# Fitting a minibinder to an acetyltransferase surface

The surface we are looking at was assembled from a short helical stretch, several strands and neighbouring loops, with aromatic side chains lying among charged, mostly acidic ones. It belonged to [ribosomal protein bS18]-alanine N-acetyltransferase from Acidobacteriota, and a 67-residue minibinder covered it with two helices.

The target sequence: MRPSDLDEVLAIEEASFSVPWSRESFLFELQANPYARNFVMRRGGSVVAFACVWVVDDELKINNIAVGAAVRRKGHGSALLRWILDYGRSVQCTEATLEVRPSNRSARALYAAFGFEVVGRRKGYYRDTHEDAILMAVDL

The starting binder: NFRRLSPGEKRRAERNIVMWQRQIPELQELAIIYAPMSPEYAITAAALAAKLKRKLPRGLEERAFNQ

Computed backbone of the complex, before any changes:
């Protein structure tokens, strides 16, 4: 992911989340967070999905995976997630972790299919709904 | 009958401790920065810092804060 991708990344972000990140927040991740690794998936030169992860110690923390609305349910989420987990292995991560809404059944099903298991909860994590987050992890 | 770390295992453990001592205050600062921008990422940064603090041998946690 580069600053020049951000128009397309923000379009996906704004269509995907009720409390979308600002351009300035994405720029901080790209330029100022030493732990951040940010990826785009392209089809025909257009960004169709993106991911924002952190690598800290031996842990791959998956903060965001988003797929463009026009290309959802065509395997892009699974392909991007597989690529991200392979990336984590390549940089000697031994675990991948994430938070997910209890109400997001499709995301939970996707993560379970990759071997993610529930390891905890964060009370009131999501500021828009005050939903708890389900913490999930997989050994790499 | 007691198992001891090899010299290589001891050196690796010491490198990990030094790395964690550096990363803990970096993650704590990120938590402060994210608090107004992304409370969710602030929680994540603080949780990762706390996890690394639990990996430190007892008594070394104070060195991480004195730097």

Every structure and effect on binding here was a computed prediction, presumably a reasonable guess, and none was measured. Each variant was built on, and compared with, the best design so far, which I'll call the working design.

## 1. R22E+A47P

Binder R22 had no steady target contact, and A47 only grazed target R122. The pair was predicted to destabilize the complex greatly and was dropped. No reliable pose emerged; proline may have disrupted the second helix, though R22E could have contributed.

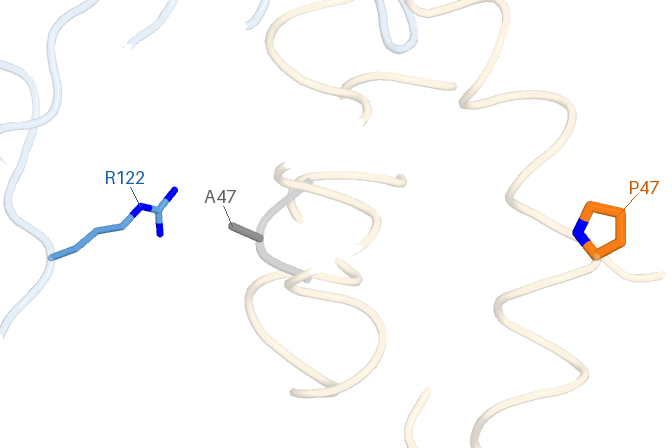
A47P overlaid on the earlier pose near target R122, with the old side chain gray, the new orange and target residues blue. Each close-up shows one of several predicted models, with close polar atoms joined by dashes; the text counts only contacts that most of the models share.

## 2. A13L+Y41R

Binder A13 made no lasting contact, while Y41 rested against target W21, E29, W54 and N63. Predicted binding was stronger, and both mutations entered the working design.

R41 still lay against target W21 and W54, adding a hydrogen bond to S25 and a salt bridge with E29, although binder S38 lost its contact. Arginine probably suited this site by offering both a long stem for the rings and a charge for the acid. L13 stayed out of contact, but its contribution was not isolated.

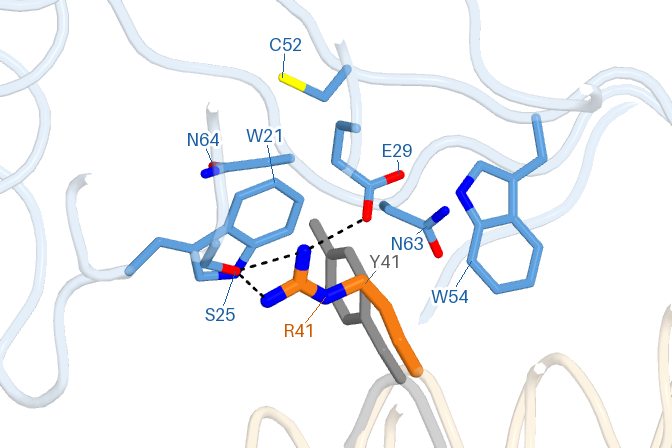
Y41R among target W21, S25, E29, W54 and N63.

## 3. E40P+A47S

Binder E40 leaned on target Y125, and A47 brushed target R122. The mutations were predicted to be harmless, but without a gain they were not kept. Both contacts persisted. Position 40 lay in the helix's first turn, where proline is often tolerated.

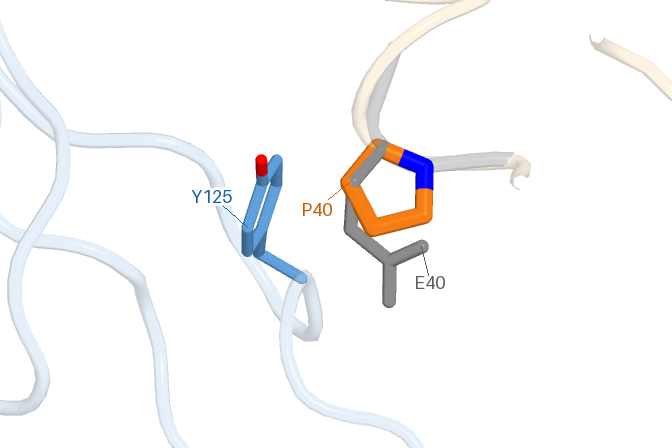
E40P beside target Y125.

## 4. E26M+L52R

Binder E26 hydrogen-bonded to target Y35, and L52 sat against target D57. Predicted binding was much weaker, and the variant was discarded.

R52 gained salt bridges with target D57 and E59 and a hydrogen bond to the V56 backbone. However, M26 lacked the bond to target Y35, and binder W20 and Q23 lost their contacts. Those losses along the first helix may have outweighed the new charge pairs.

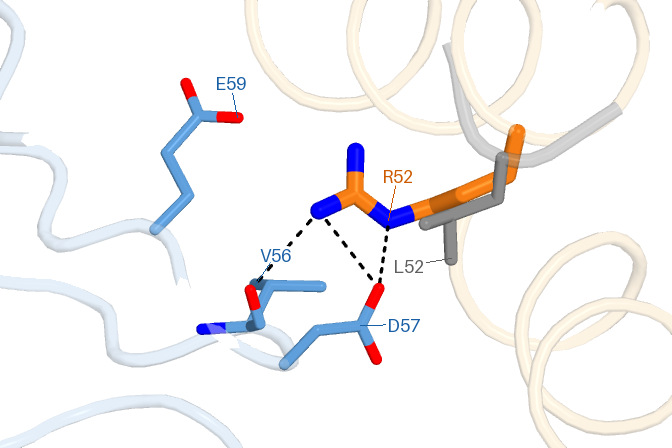
L52R with target V56, D57 and E59.

## 5. E40Q+A64E

Binder E40 touched target Y125, whereas A64 had no regular partner. Predicted binding was essentially unchanged, so the working design stood. Q40 added a hydrogen bond to the target Y125 backbone, perhaps merely replacing one to water.

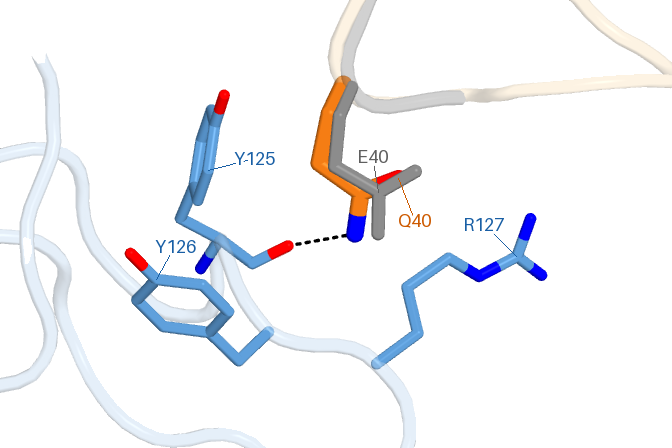
E40Q near target Y125, Y126 and R127.

## 6. P39W+E40W

Binder P39 and E40 rested on target R127 and Y125, respectively. The double tryptophan was predicted to be harmful and was left behind. W40 bonded to the target Y125 backbone and reached Y126, but W39 only skimmed this loop, and binder I43 lost target R122. Two bulky rings may have fitted poorly together.

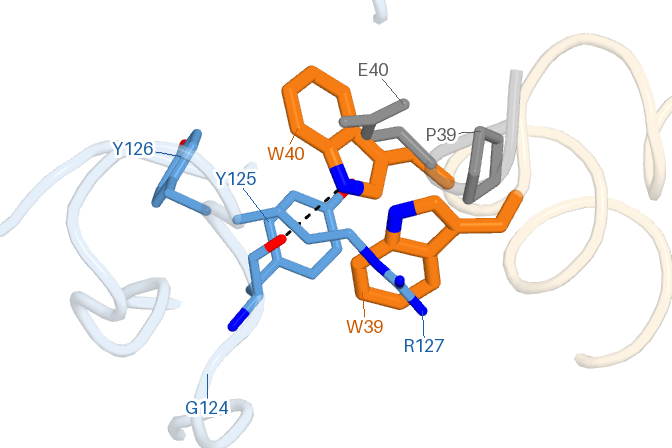
P39W+E40W along target G124 through R127.

## 7. P39R+E40P

Again the mutations replaced binder P39, on target R127, and E40, on target Y125. The predicted effect was neutral, and neither was retained. P40 kept its contact, and R39 hydrogen-bonded to the backbone of target G124 and Y125. Repulsion from nearby R127 possibly cancelled that benefit.

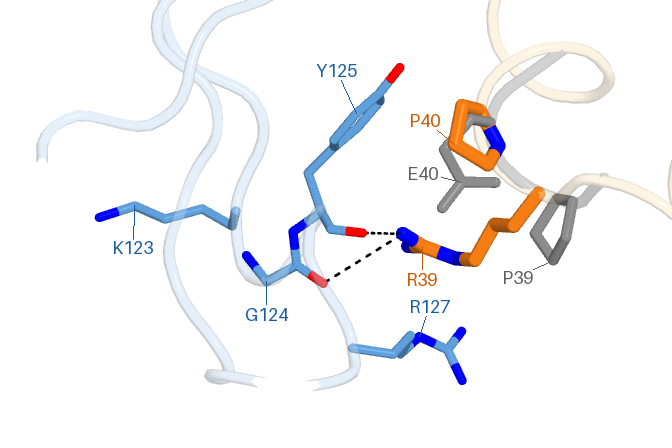
P39R+E40P beside target K123, G124, Y125 and R127.

## 8. M19R+M37I

Binder M19 scarcely reached target D57, while M37 lay against target F28. The complex was predicted to be about as stable, and the working design stayed. R19 formed a salt bridge with target D57 while I37 lost contact, so gain and loss may have balanced.

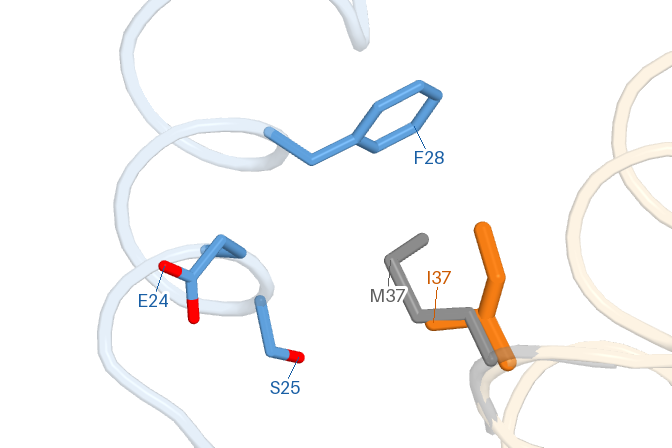
M37I near target E24, S25 and F28.

## 9. P39R+R41Y

Binder P39 touched target R127, and R41 engaged target W21, S25, E29 and W54. This pair was predicted to be very harmful and was rejected. The binder could not be placed confidently. Since P39R had been tolerated in variant 7, losing R41 was the likelier cause.

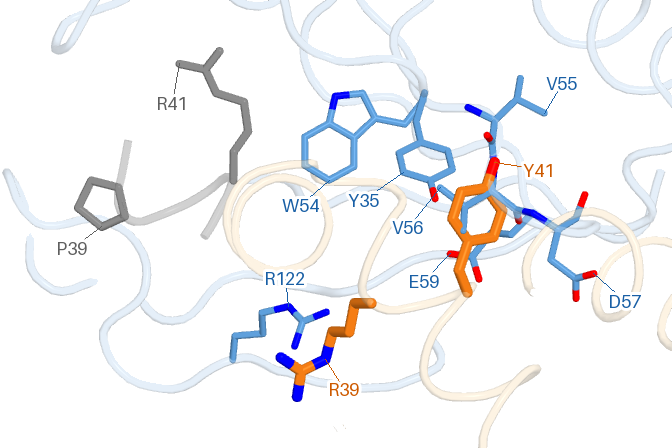
P39R+R41Y overlaid on the earlier pose, with target Y35, W54, V56, D57 and R122.

## 10. A47V+K51T

Binder A47 grazed target R122, and K51 formed salt bridges with target E59 and E95. Predicted binding held about level, and neither mutation was adopted. V47 remained marginal, and T51 lost both bridges, suggesting that they contributed little.

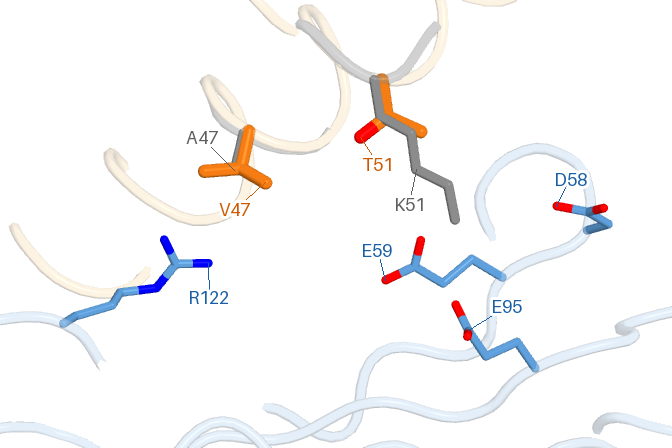
A47V+K51T with target D58, E59, E95 and R122.

## 11. P39Q+R41Y

Binder P39 met target R127, while R41 lay against two target tryptophans and bonded to S25 and E29. The variant was predicted to destabilize the complex severely and was dropped. Again no dependable pose emerged, pointing to the shared R41Y. The contacts did not explain why the starting design had managed a pose with tyrosine.

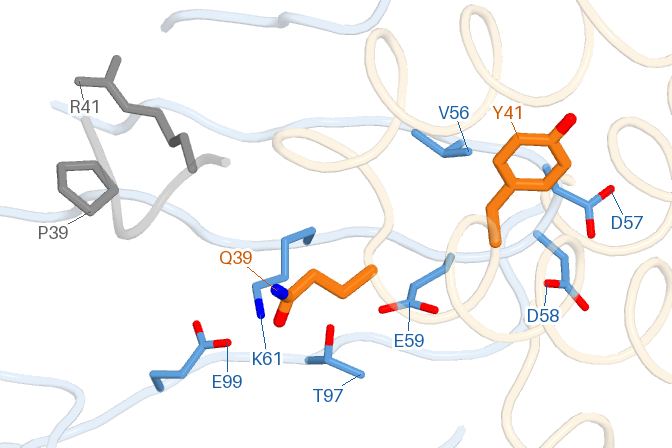
P39Q+R41Y overlaid on the earlier pose, with target V56 through E59, K61 and E99.

## 12. P39H+P57A

Binder P39 rested on target R127, and P57 had no steady target partner. The pair was predicted to stabilize the complex, and both mutations joined the working design.

H39 kept the contact with target R127 and added a hydrogen bond to it. A57 stayed out of contact, but removing a proline could have steadied the helix. Either mutation might have supplied the gain.

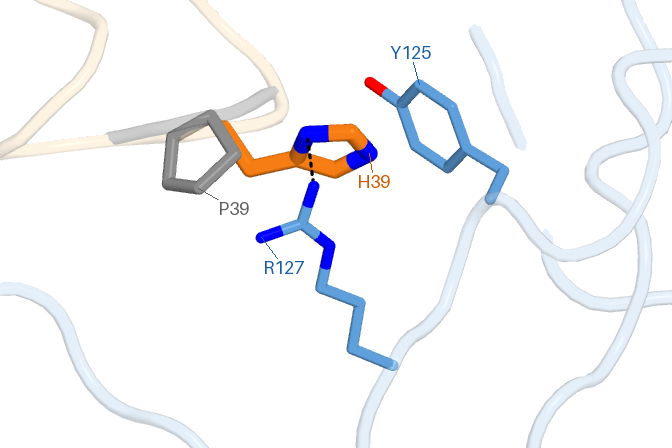
P39H beside target Y125 and R127.

## 13. Q23M+A64E

Binder Q23 leaned on target Y35, and A64 lacked a consistent contact. Together the mutations were predicted to be harmless, though they were not carried forward. M23 spread across target Y35, V56 and D57, but the broader contact brought no evident advantage.

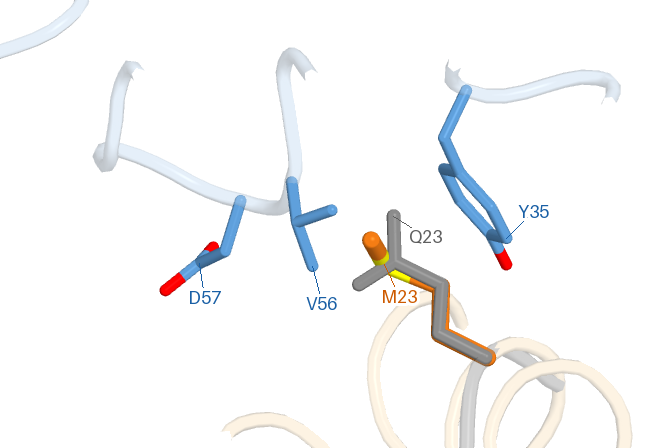
Q23M against target Y35, V56 and D57.

## 14. R41K+A45L

Binder R41 bonded to target S25 and E29 and, like binder A45, touched target W54. Predicted binding was weaker, so the working design remained.

K41 kept the salt bridge but lost the bond to target S25. L45 still met target W54, while binder Y34 lost that ring, and binder E40 and T44 gained hydrogen bonds. Lysine may have been an incomplete substitute for arginine, or leucine may have crowded the site.

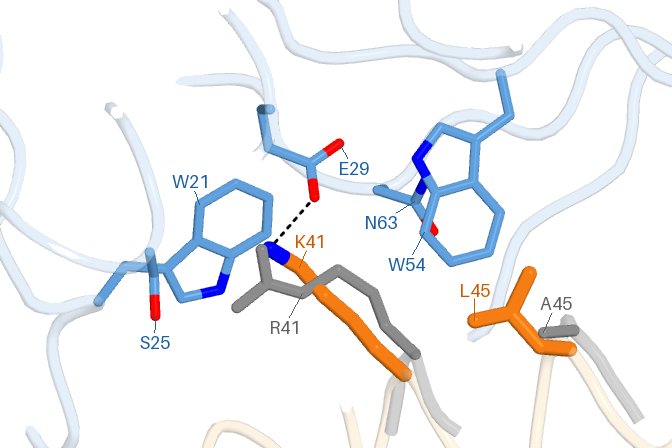
R41K+A45L among target W21, S25, E29, W54 and N63.

## 15. Q23T+E26K

Binder Q23 and E26 both touched target Y35, with E26 also hydrogen-bonding to it. Predicted binding hardly moved, and the variant was set aside. Both replacements kept the contact, without the hydrogen bond. Losing that bond alone therefore seemed unlikely to explain variant 4.

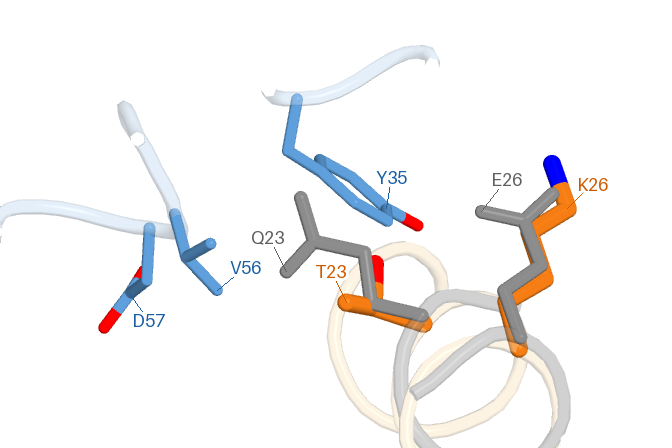
Q23T+E26K near target Y35, V56 and D57.

## 16. R22L+Y34F

Binder R22 brushed target Y35. Binder Y34 lay against target F28 and W54 and hydrogen-bonded to E29 and N33. Predicted binding was far weaker, and the pair was discarded. There was no trustworthy pose to inspect. Phenylalanine's missing hydroxyl was a plausible cause, although R22L could not be excluded.

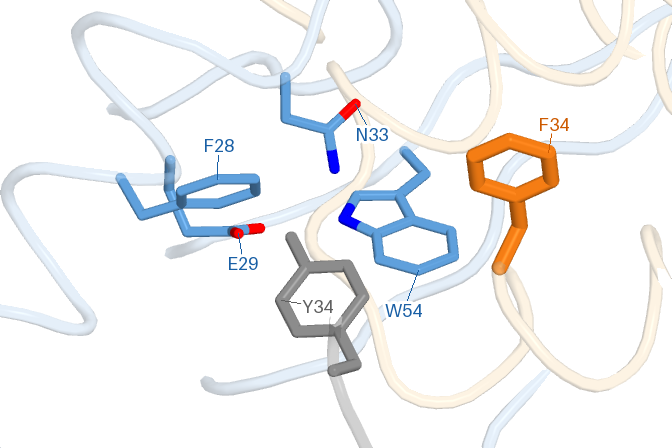
Y34F overlaid on the earlier pose, with target F28, E29, N33 and W54.

## 17. L27I+A45Q

Binder L27 touched target Y35 and V56, and A45 sat against target W54. The mutations were predicted to be strongly harmful and were not kept.

Q45 still met target W54, but binder I27 and L48 both lost target V56, and binder H39 lost its hydrogen bond. New bonds from binder E40 and T44 apparently could not compensate. As in variant 14, a larger residue at 45 may have shifted the helices.

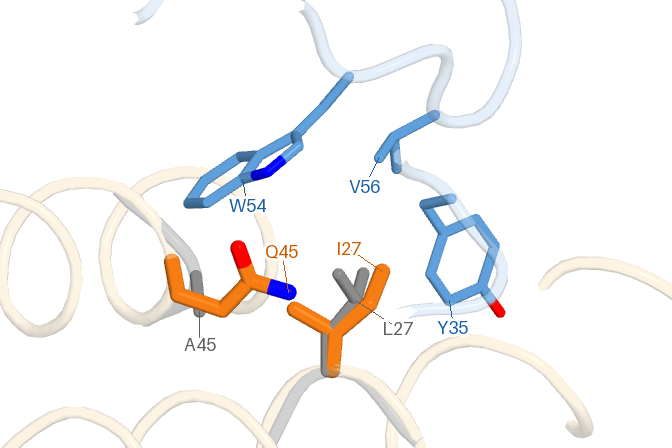
L27I+A45Q with target Y35, W54 and V56.

## 18. W20Y+E40G

Binder W20 hydrogen-bonded to target D57, and E40 rested on target Y125. Predicted stability was about the same, leaving the working design in place. Y20 touched target D57 without the bond, and G40 hardly reached Y125, which binder H39 now contacted. Neither original side chain appeared essential.

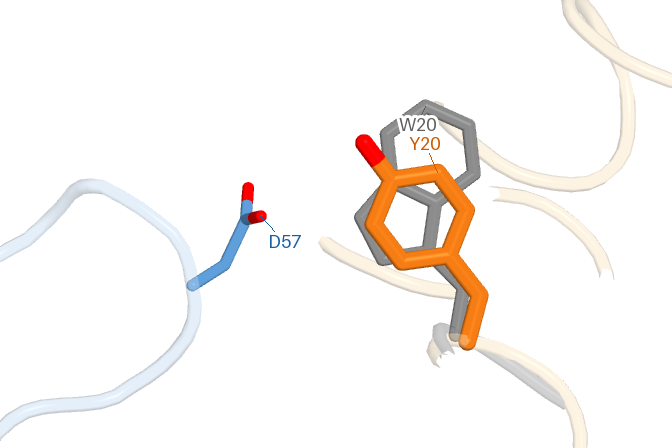
W20Y beside target D57.

## 19. Y34K+H39N

Binder Y34 engaged target F28, E29, N33 and W54, while H39 bonded to target R127. The pair was predicted to destabilize the complex and was rejected.

N39 preserved its hydrogen bond. K34 formed a salt bridge with target E29 but lost N33 and W54, and binder R41 lost its bonds to target S25 and E29. The lysine may have competed with the arginine for the same acid.

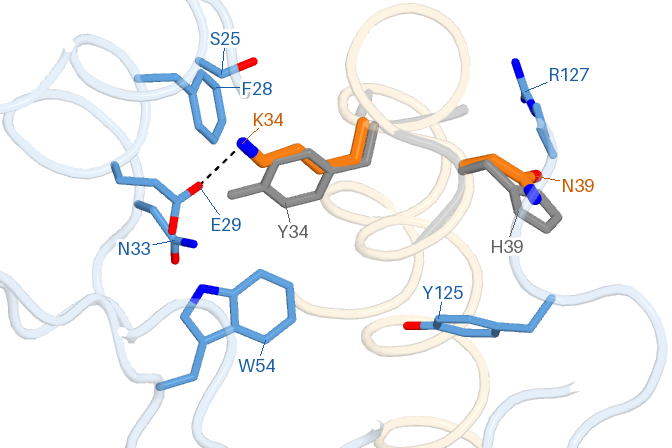
Y34K+H39N with target F28, E29, N33, W54 and R127.

## What the predictions favored

The best design came from variant 12 and carried A13L+P39H+Y41R+P57A. Its interface was confidently modelled, and its predicted binding was much stronger than at the start.

The final binder: NFRRLSPGEKRRLERNIVMWQRQIPELQELAIIYAPMSHERAITAAALAAKLKRKLARGLEERAFNQ

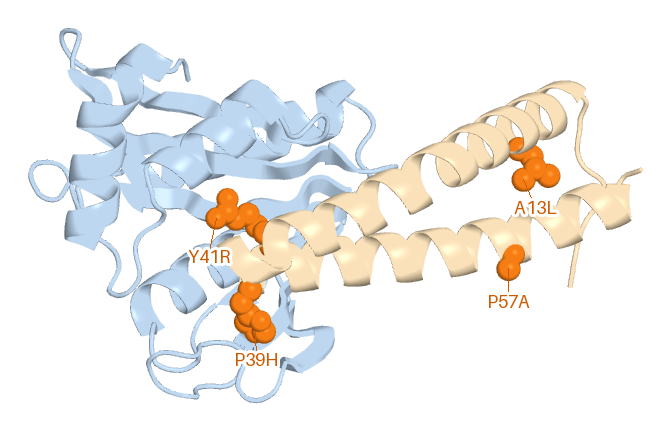
The final complex, with the target pale blue, the binder pale orange and side chains differing from the start as orange spheres.

The predictions favored arginine at binder position 41 and tyrosine at 34, each combining contact with aromatic rings and a polar bond to target E29. Around them, they favored small A45 against target W54, leucines at binder 27 and 52, and possibly histidine at 39 beside target R127. Binder positions 23, 40 and 51 were more forgiving. Because mutations came in pairs, these assignments remained inferences.

The changes to avoid, by these predictions, were replacing binder R41 or Y34, enlarging position 45, putting tryptophans at both 39 and 40, and placing proline mid-helix. Extra salt bridges at the edges brought no predicted gain; this target appeared to want a close fit around its aromatic rings, with the polar groups among them satisfied.